Side-chain swaps in an antibody Fv directed at YfcG

The antibody Fv covers a surface of loops and adjoining helices on the bacterial disulfide-bond oxidoreductase YfcG. This patch offers polar side chains, exposed backbone and several small alanines.

Target sequence: MTLKIYGAPRSRAFRVLWAAEELGIPYEHIPTDFQDGSKKPEFLAINPNGRIPAIDDGGFHLFESLAITMYLAKKHGGAKLYPATPEAEACLWQWSLWGANEIELPLVQWIGNRYVLPPDKRSETIAAEAEAKLPRPLAVLDAHLANRQYMVGDAFTIADLNVASLLYTAWFNKADLSRWPNVKAWLDRILARPGALKARKLREV

Starting Fv: VH: QITLKESGPTLVKPTQTLTLTCTVSGFSLTYSGVHWIRQPPGKALEWLGVIYSDDDKIYNAAFMSRLTITKDNSKNQVVLTMNNMDPVDTATYYCARALDVNPSLGYWGQGTLVTVSS VL: DIQMTQSPSSLSASVGDRVTITCKASQDISAFVAWYQQKPGKAPKLLIYDASTRYTGVPDRFSGSGYGTDFTFTISSLQPEDIATYFCQQNYRKTGTFGQGTKLEIK

Predicted starting complex, target first:
């Protein structure tokens, strides 16, 4: 009956938990770690890839964290967070897919190897290569935000949530974003939303 | 059909507070913002400010000391309040909405003329 | 603040003429310019955004161009119904600034 969210807050499950909080929908968070919990037969029945996050929404199973956030907003949001017109919906998909393809991997590699991984597991080479890949997509995002409060239209949507969640670890670890002042200002605002703060409490403890 | 309509007094005395209401239809204030613009007779348009769907506001710095924008989502109303009116504030006041995917103002109310005189 | 200097302030032209109006921004604003038409007693009407994109339903005799600081609005063949005041607006920042307007009259 109740939406079940499988995953760990310090993972891509963060954006799913955040989406549920923004939408104000009831959910059961089922802690599931990447190493053991995600490999159990009962979880593999939900996501055969053995990866977190995944959801069970009244027997409907779904994986891919960005797809899950869009599904939750479209099904449970009552037009909240999900745009109504085809053009605005296309922009939401564009920015979400763009973020996954252009930002996610190099950002994880950058922040992991500068701030998060144990020092003996960090690679300067990987960090430097990741830092070299990020200026172009961050400049695209910064230019887009120069005259916008939000990614799509005049309201917070899943596009903001999906992209901001991809940049969360850079923002939280205080990586230097001064080259992209519109991105920095937008992250400061978006990640201070009440729904974001609720989800952040789960991962920042 | 998206519509915006301004209402309120057409005559205000100097030093009084102006209150104008923008009533919207065809869209929800929970999912879009509303801008206020004014135009003194025969002069350029002046952008006053915006209230976004999440109640964030940005005001033109020239007016921010006397300007407040609020809204009531359930009534589909956005309210402009401007304190300490002066004859130079005589203008037609518009509310407007941006396009869904561009910040340009594609939807305008018809405007209401506010005269400030003794 | 970003100033938009529009010229000419007024002009007269005949039906069928090509009309050109310019806007100069006080700083580089990329392509973030909109153009509006305002008929007497009416609200402004969006014609062009992002310097060159025609808004839905706008006749193709209206066009725009430019990048950086210099922007041009053109009516390729003036029609009688085009009598209006035309405004440019920067929206490089969230607080948009308008040009002074160009009053267009038909001879």
């Amino acid at each position: 009956m109740t939406l079940k969210i499988y995953g760990a807050p310090r993972s891509r499950a963060f954006r799913v938990l955040w989406a549920a909080e923004e939408l104000g929908i009831p959910y059961e968070h089922i802690p599931t770690d990447f190493q053991d919990g995600s490999k159990k037969p009962e979880f593999l029945a939900i996501n055969p890839n053995g990866r977190i996050p995944a959801i069970d929404d009244g027997g409907f199973h779904l994986f891919e964290s960005l797809a899950i956030t869009m599904y939750l907003a479209k099904k449970h949001g009552g037009a909240k967070l999900y745009p109504a017109t085809p053009e605005a919906e296309a922009c939401l998909w564009q920015w979400s897919l763009w973020g996954a393809n252009e930002i996610e991997l190099p950002l994880v590699q950058w922040i992991g190897n500068r701030y998060v991984l144990p020092p003996d597991k960090r690679s300067e080479t990987i960090a430097a290569e990741a830092e070299a890949k990020l200026p172009r997509p961050l400049a695209v995002l910064d230019a887009h935000l120069a005259n916008r409060q939000y990614m799509v239209g005049d309201a917070f949507t899943i596009a903001d949530l999906n992209v901001a969640s991809l940049l969360y670890t850079a923002w939280f670890n205080k990586a230097d974003l001064s080259r992209w002042p519109n991105v920095k200002a937008w992250l400061d605002r978006i990640l201070a939303r009440p729904g974001a703060l609720k989800a952040r409490k789960l991962r920042e403890v | 059909q998206i519509t915006l309509k301004e209402s309120g007094p057409t005559l205000v005395k100097p030093t009084q507070t102006l209150t104008l209401t923008c009533t919207v239809s065809g869209f929800s204030l929970t999912y879009s913002g509303v801008h206020w613009i004014r135009q003194p007779p025969g002069k350029a348009l002046e952008w006053l400010g915006v209230i976004y769907s999440d109640d964030d506001k940005i005001y033109n710095a020239a007016f921010m000391s006397r300007l407040t924008i609020t809204k009531d989502n359930s009534k589909n109303q956005v309210v402009l309040t401007m304190n300490n009116m002066d004859p130079v504030d005589t203008a037609t006041y518009y509310c407007a909405r941006a396009l869904d995917v561009n910040p340009s103002l594609g939807y305008w109310g018809q405007g209401t003329l506010v005269t400030v005189s003794s | 603040d970003i100033q938009m200097t529009q010229s000419p302030s007024s002009l007269s032209a005949s039906v069928g003429d090509r009309v050109t109006i310019t806007c100069k921004a006080s700083q580089d604003i990329s392509a973030f310019v909109a153009w509006y038409q305002q008929k007497p007693g009416k609200a402004p009407k969006l014609l062009i955004y992002d310097a060159s994109t025609r808004y839905t339903g706008v006749p193709d005799r209206f066009s725009g161009s430019g990048y950086g600081t210099d922007f041009t609005f053109t009516i390729s063949s003036l029609q009688p119904e085009d009598i209006a005041t035309y405004f440019c607006q920067q929206n490089y920042r969230k607080t948009g600034t308008f040009g002074q307007g160009t009053k267009l009259e038909i001879k």

The structures are computed rather than measured, as is every verdict on whether a swap helps or harms binding. Numbering is sequential along each chain. Antibody residues are labelled heavy or light, and unlabelled residues belong to YfcG. Each design is built from and compared with the parent sequence, the best one so far.

With heavy Thr30→Glu/light Lys94→Arg, computed binding goes down sharply. In the parent sequence, heavy Thr30 only grazes Ala155, while light Lys94 lies against Asn147 and Arg148 and hydrogen-bonds to Gln149, close to the similarly charged Arg189. The variant has no reliable modelled complex, so its contacts cannot explain the loss.

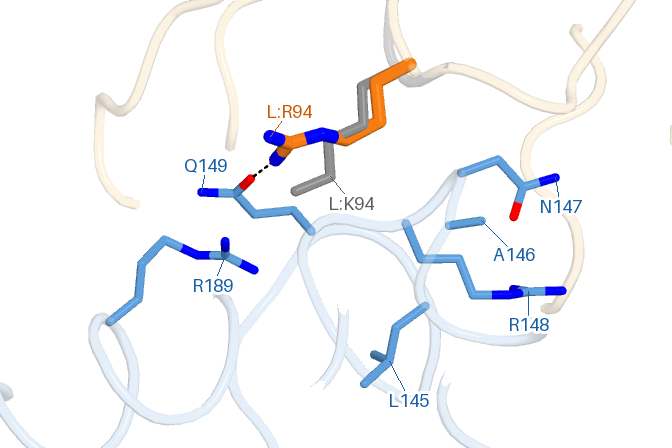
Light Lys94→Arg near Asn147, Arg148, Gln149 and Arg189, with the old side chain gray, the new one orange and target residues blue. Each close-up shows one of several predicted models, with close polar atoms joined by dashes; the description keeps to bonds found in a majority of the models.

Heavy Asp100→Ser/light Phe32→Tyr is predicted to diminish binding greatly. Heavy Asp100 forms a backbone-to-backbone hydrogen bond with Gly153, and light Phe32 rests on Asn147. Serine and tyrosine could in principle keep these contacts, but the variant cannot be placed with confidence and the cause is unclear.

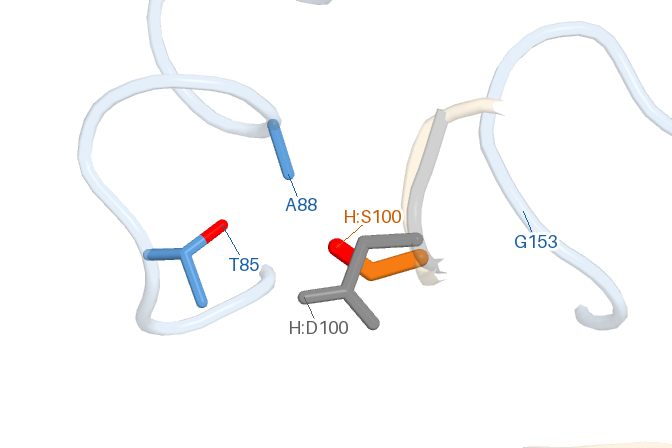
Heavy Asp100→Ser with target Thr85, Ala88 and Gly153.

For heavy Asp56→Asn/light Lys94→Arg, predicted binding is weaker. Both original residues hydrogen-bond to Gln149, so changing them together may unsettle the contacts around that glutamine. The new arrangement is too uncertain to confirm this.

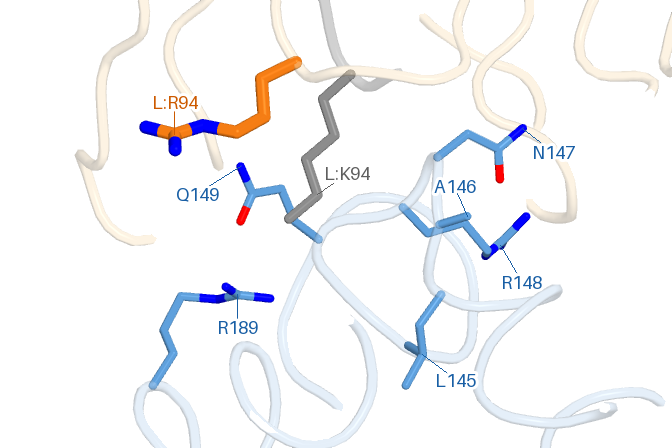
Light Lys94→Arg beside target Arg148, Gln149 and Arg189.

The predicted effect of heavy Tyr31→Leu/heavy Tyr52→His is negative. Heavy Tyr31 leans on Ala79, and heavy Tyr52 covers Gln149, Tyr150 and Asp154. The smaller replacements may cover less of this surface, although their positions are not established.

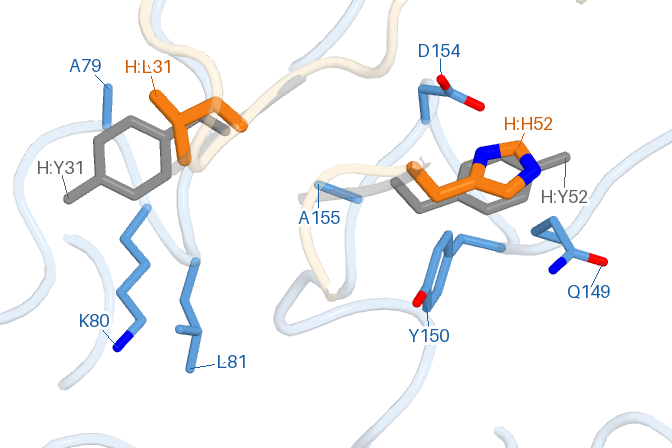
Heavy Tyr31→Leu/heavy Tyr52→His with target Ala79, Gln149, Tyr150 and Asp154.

Heavy Ile58→Leu/light Lys94→Arg makes predicted binding much weaker. Heavy Ile58 sits at the fringe of the interface, brushing Gln149, the hydrogen-bond partner of light Lys94. Both swaps are chemically conservative, yet no dependable complex emerges, and neither can be singled out.

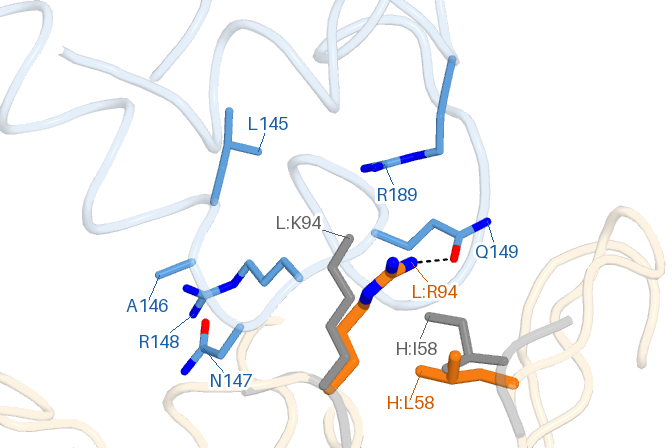
Heavy Ile58→Leu/light Lys94→Arg around target Asn147, Arg148 and Gln149.

In the design carrying heavy Asp100→Thr/light Lys94→Arg, computed binding goes down steeply. Threonine removes a charge and branches beside the backbone that bonds to Gly153. The new contacts are uncertain, but the losses with both serine and threonine hint that aspartate is useful here, though each came with another swap.

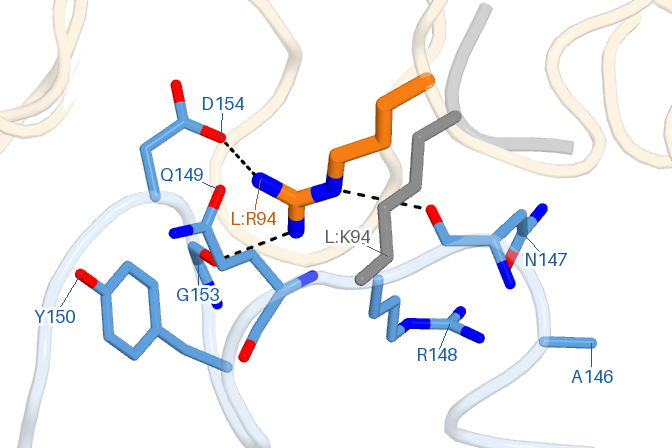
Light Lys94→Arg with target Asn147, Arg148, Gln149 and Tyr150.

Heavy Ser32→Lys/heavy Tyr52→Ser has a strongly negative predicted effect. Heavy Ser32 lies just within reach of Asp154 and Ala155, where a long lysine may not fit, while serine at heavy 52 gives up the ring lying across Gln149, Tyr150 and Asp154. Without a trustworthy structure, either explanation remains possible.

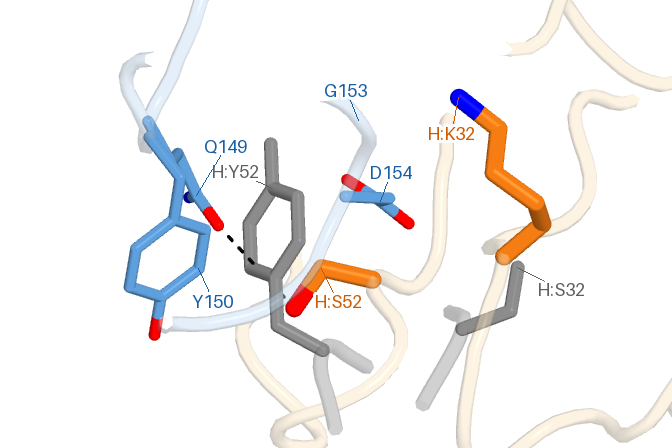
Heavy Ser32→Lys/heavy Tyr52→Ser near target Gln149, Tyr150 and Asp154.

With heavy Tyr31→Asn/heavy Asp56→Asn, computed binding goes up, and this design becomes the parent sequence. Heavy Asn31 trades the tyrosine's packing against Ala79 for glancing contacts with Ala79, Tyr82, Ala84 and Ala155. Heavy Asn56 only skims Gln149, Tyr150 and Arg189, and neither it nor light Lys94 retains a hydrogen bond to Gln149. These looser contacts do not explain the gain, which could come from either swap or both.

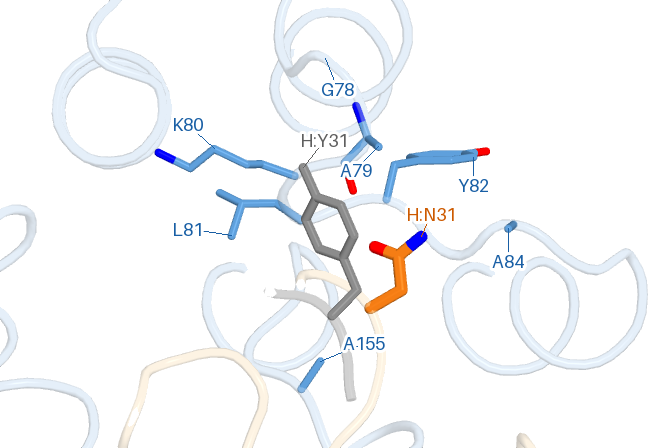
Heavy Tyr31→Asn among target Ala79, Tyr82, Ala84 and Ala155.

Heavy Thr30→Trp/heavy Gly33→Arg is predicted to diminish binding severely. Heavy Thr30 makes faint contact with Ala79 and Ala155, as does heavy Gly33 with Asp154. Arginine might seem a natural partner for that aspartate, but the added bulk may crowd the loop, and the variant has no well-defined binding mode.

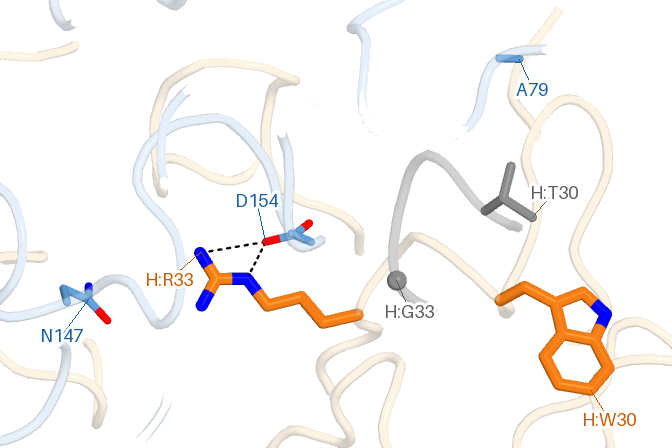
Heavy Thr30→Trp/heavy Gly33→Arg with target Ala79, Asn147 and Asp154.

After heavy Asp54→Leu/light Lys94→Tyr, predicted binding is far weaker. Heavy Asp54 hydrogen-bonds to Tyr150 and forms a salt bridge with Arg193, neither of which a leucine side chain can do. Tyrosine puts a rigid ring where the flexible light Lys94 runs along Arg148 and Gln149. Lost polar pairing is a plausible cause, though the new geometry is unresolved.

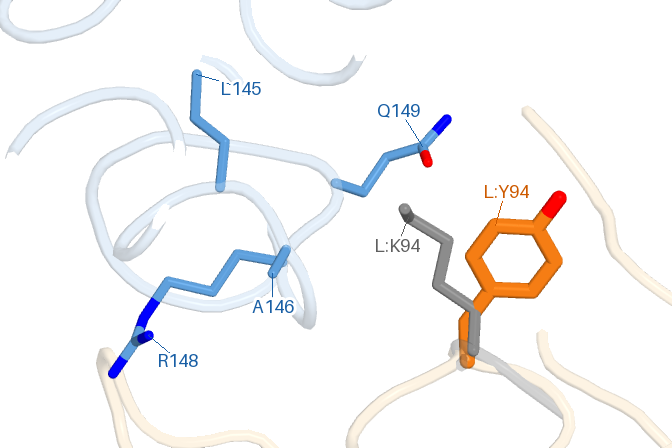
Light Lys94→Tyr, laid onto the earlier design's pose, beside target Arg148 and Gln149.

Heavy Tyr52→His alone has a negative predicted effect. The variant cannot be positioned reliably, but here the loss belongs to a single swap. Histidine's smaller, more polar ring probably covers Gln149, Tyr150 and Asp154 less well than tyrosine does.

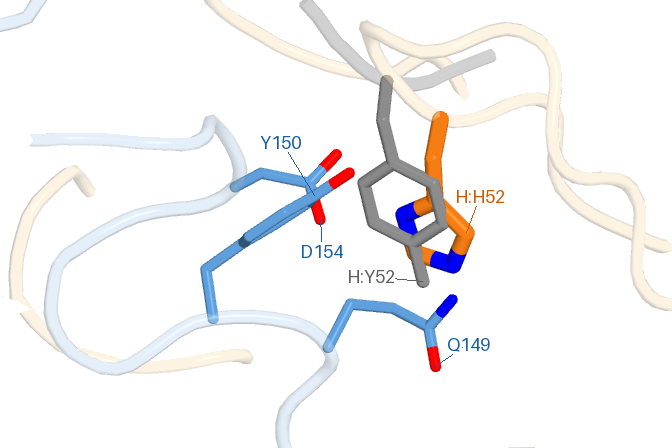
Heavy Tyr52→His against target Gln149, Tyr150 and Asp154.

With heavy Ser32→Ala/heavy Tyr52→Trp, computed binding goes down a long way. Alanine removes a hydroxyl near Asp154 and Ala155, and tryptophan enlarges the ring facing Gln149 and Tyr150. No credible complex is available, but together with the histidine and serine designs, this suggests that heavy 52 needs a ring of about tyrosine's size.

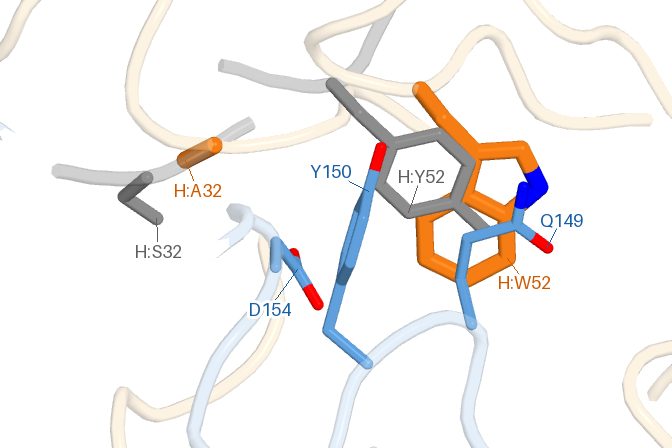
Heavy Ser32→Ala/heavy Tyr52→Trp with target Gln149, Tyr150 and Asp154.

Heavy Tyr52→Phe/light Lys94→Arg is predicted to boost binding, and both swaps enter the parent sequence. Heavy Phe52 keeps the packing against Gln149, Tyr150 and Asp154, so the hydroxyl appears dispensable. Where light Lys94 simply lay along Arg148 and Gln149, light Arg94 also reaches Asn147 and hydrogen-bonds to Gln149 and the backbone of Arg148, despite the nearby positive charge of Arg189.

Elsewhere, heavy Asn31 gains a hydrogen bond to the Ala79 backbone, heavy Asn56 bonds to Tyr150, and light Phe32 meets Ala146. Since light Arg94 also appears in earlier designs with weaker predicted binding, any benefit it brings probably depends on the accompanying residues.

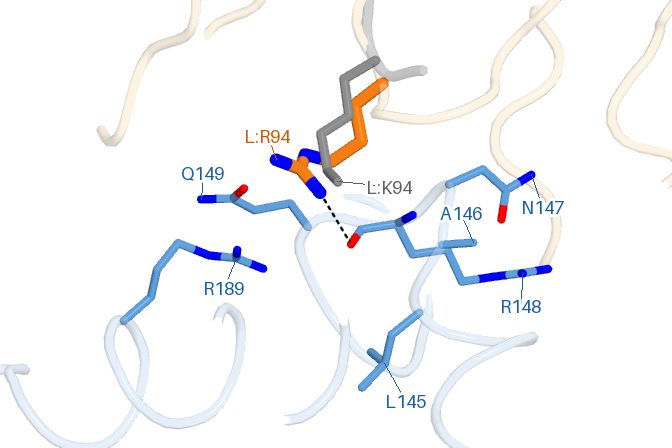
Light Lys94→Arg alongside target Asn147, Arg148, Gln149 and Arg189.

For heavy Asp54→Glu/light Tyr92→Arg, predicted binding is much weaker. Heavy Glu54 preserves the hydrogen bond to Tyr150 and the salt bridge to Arg193, whereas light Arg92 merely brushes Ala146 and Asn147 in place of the tyrosine's packing against Ala146. Light Phe32 also loses its packing with Ala146, heavy Asp100 with Thr85, and heavy Val101 with Ala88. New contacts from heavy Asp100 to Ala88 and from the light Asn91 backbone to Asn147 apparently do not compensate. Either the longer acid or the missing ring could drive this shift.

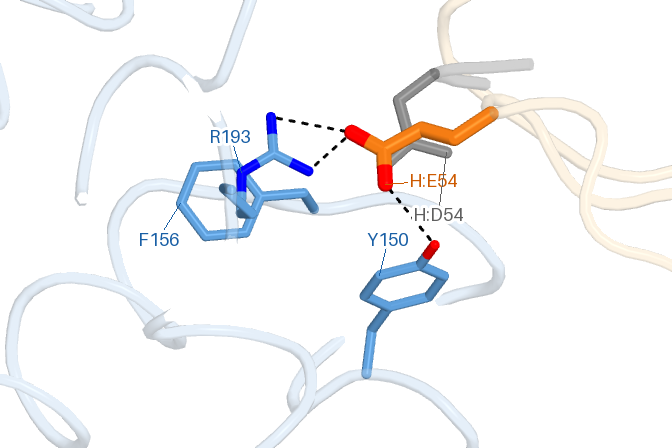
Heavy Asp54→Glu with target Tyr150, Phe156 and Arg193.

The predicted effect of heavy Ser53→Lys/heavy Asn102→Gln is strongly negative. Heavy Ser53 sits against Ala155 and bonds backbone to backbone with Asp154, a close approach that may leave no room for lysine. Heavy Asn102 has only marginal contact with Arg148. The variant's placement is doubtful, and the two effects cannot be separated.

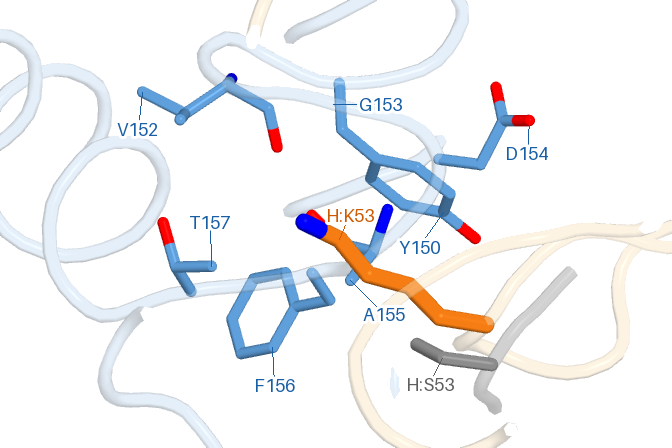
Heavy Ser53→Lys, laid onto the earlier design's pose, near target Asp154 and Ala155.

With heavy Thr30→Glu alone, predicted binding is stronger, and the swap is kept. The threonine's hydrogen bond to the Ala79 backbone gives way to packing against Ala79 and Lys80. Attraction to that lysine may help, although no salt bridge is modelled. The gain comes despite lost light Phe32 packing with Ala146 and lost hydrogen bonds from light Asn91 to Asn147 and from light Arg93 to Ala146.

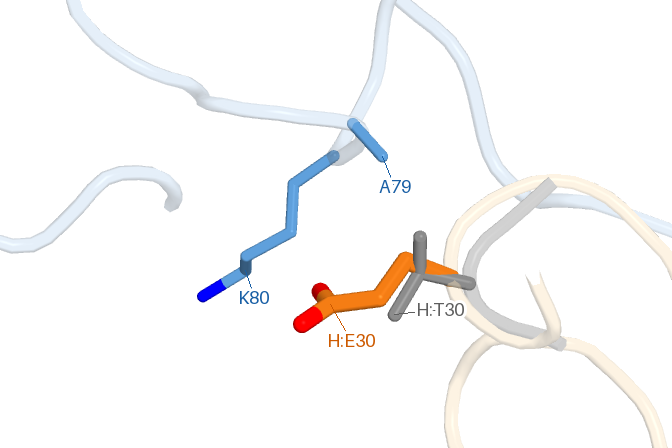
Heavy Thr30→Glu beside target Ala79 and Lys80.

This design is the best overall, with far stronger predicted binding than the starting Fv and a confidently modelled interface. It carries heavy Thr30→Glu/heavy Tyr31→Asn/heavy Tyr52→Phe/heavy Asp56→Asn/light Lys94→Arg.

Final Fv: VH: QITLKESGPTLVKPTQTLTLTCTVSGFSLENSGVHWIRQPPGKALEWLGVIFSDDNKIYNAAFMSRLTITKDNSKNQVVLTMNNMDPVDTATYYCARALDVNPSLGYWGQGTLVTVSS VL: DIQMTQSPSSLSASVGDRVTITCKASQDISAFVAWYQQKPGKAPKLLIYDASTRYTGVPDRFSGSGYGTDFTFTISSLQPEDIATYFCQQNYRRTGTFGQGTKLEIK

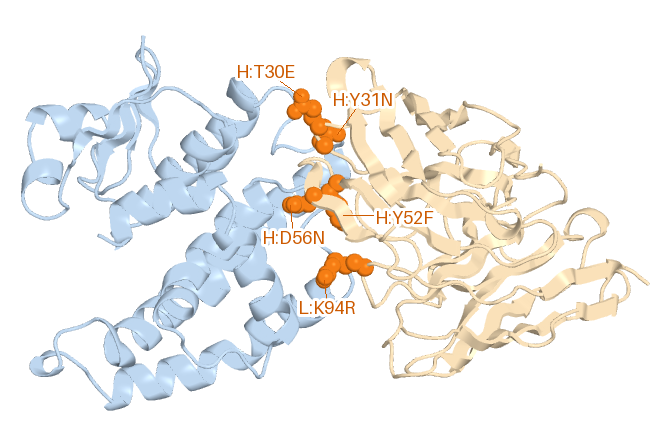
The whole final complex, with YfcG pale blue, the Fv pale orange and side chains that differ from the start as orange spheres.

The predictions favor a binder that closely follows the target from Asn147 to Ala155. At the centre, they favor a phenyl ring at heavy 52, a small serine at heavy 53 whose backbone meets Asp154, aspartate at heavy 54 for Tyr150 and Arg193, and asparagine at heavy 56 for Tyr150. Heavy His35 adds a hydrogen bond to Asp154, heavy Asp100 bonds to Thr85 and Gly153, and the nonpolar heavy Val101 covers Glu87 and Cys91. Heavy Pro103, light Phe32 and the light Asn91 backbone surround Asn147. At the edges, the favored combination is glutamate at heavy 30 near Lys80, asparagine at heavy 31, and arginine at light 94 as a long hydrogen-bond donor for Gln149.

The predictions disfavor histidine at heavy 52. On the less direct evidence of paired swaps, they also argue against serine or tryptophan there, long basic side chains at heavy 32, 33 and 53, and replacing heavy Asp54, heavy Asp100 or light Tyr92. These preferences depend on context: heavy Glu30 with light Arg94 sharply diminishes predicted binding in the starting Fv, yet belongs to the best design once heavy Asn31, Phe52 and Asn56 are in place.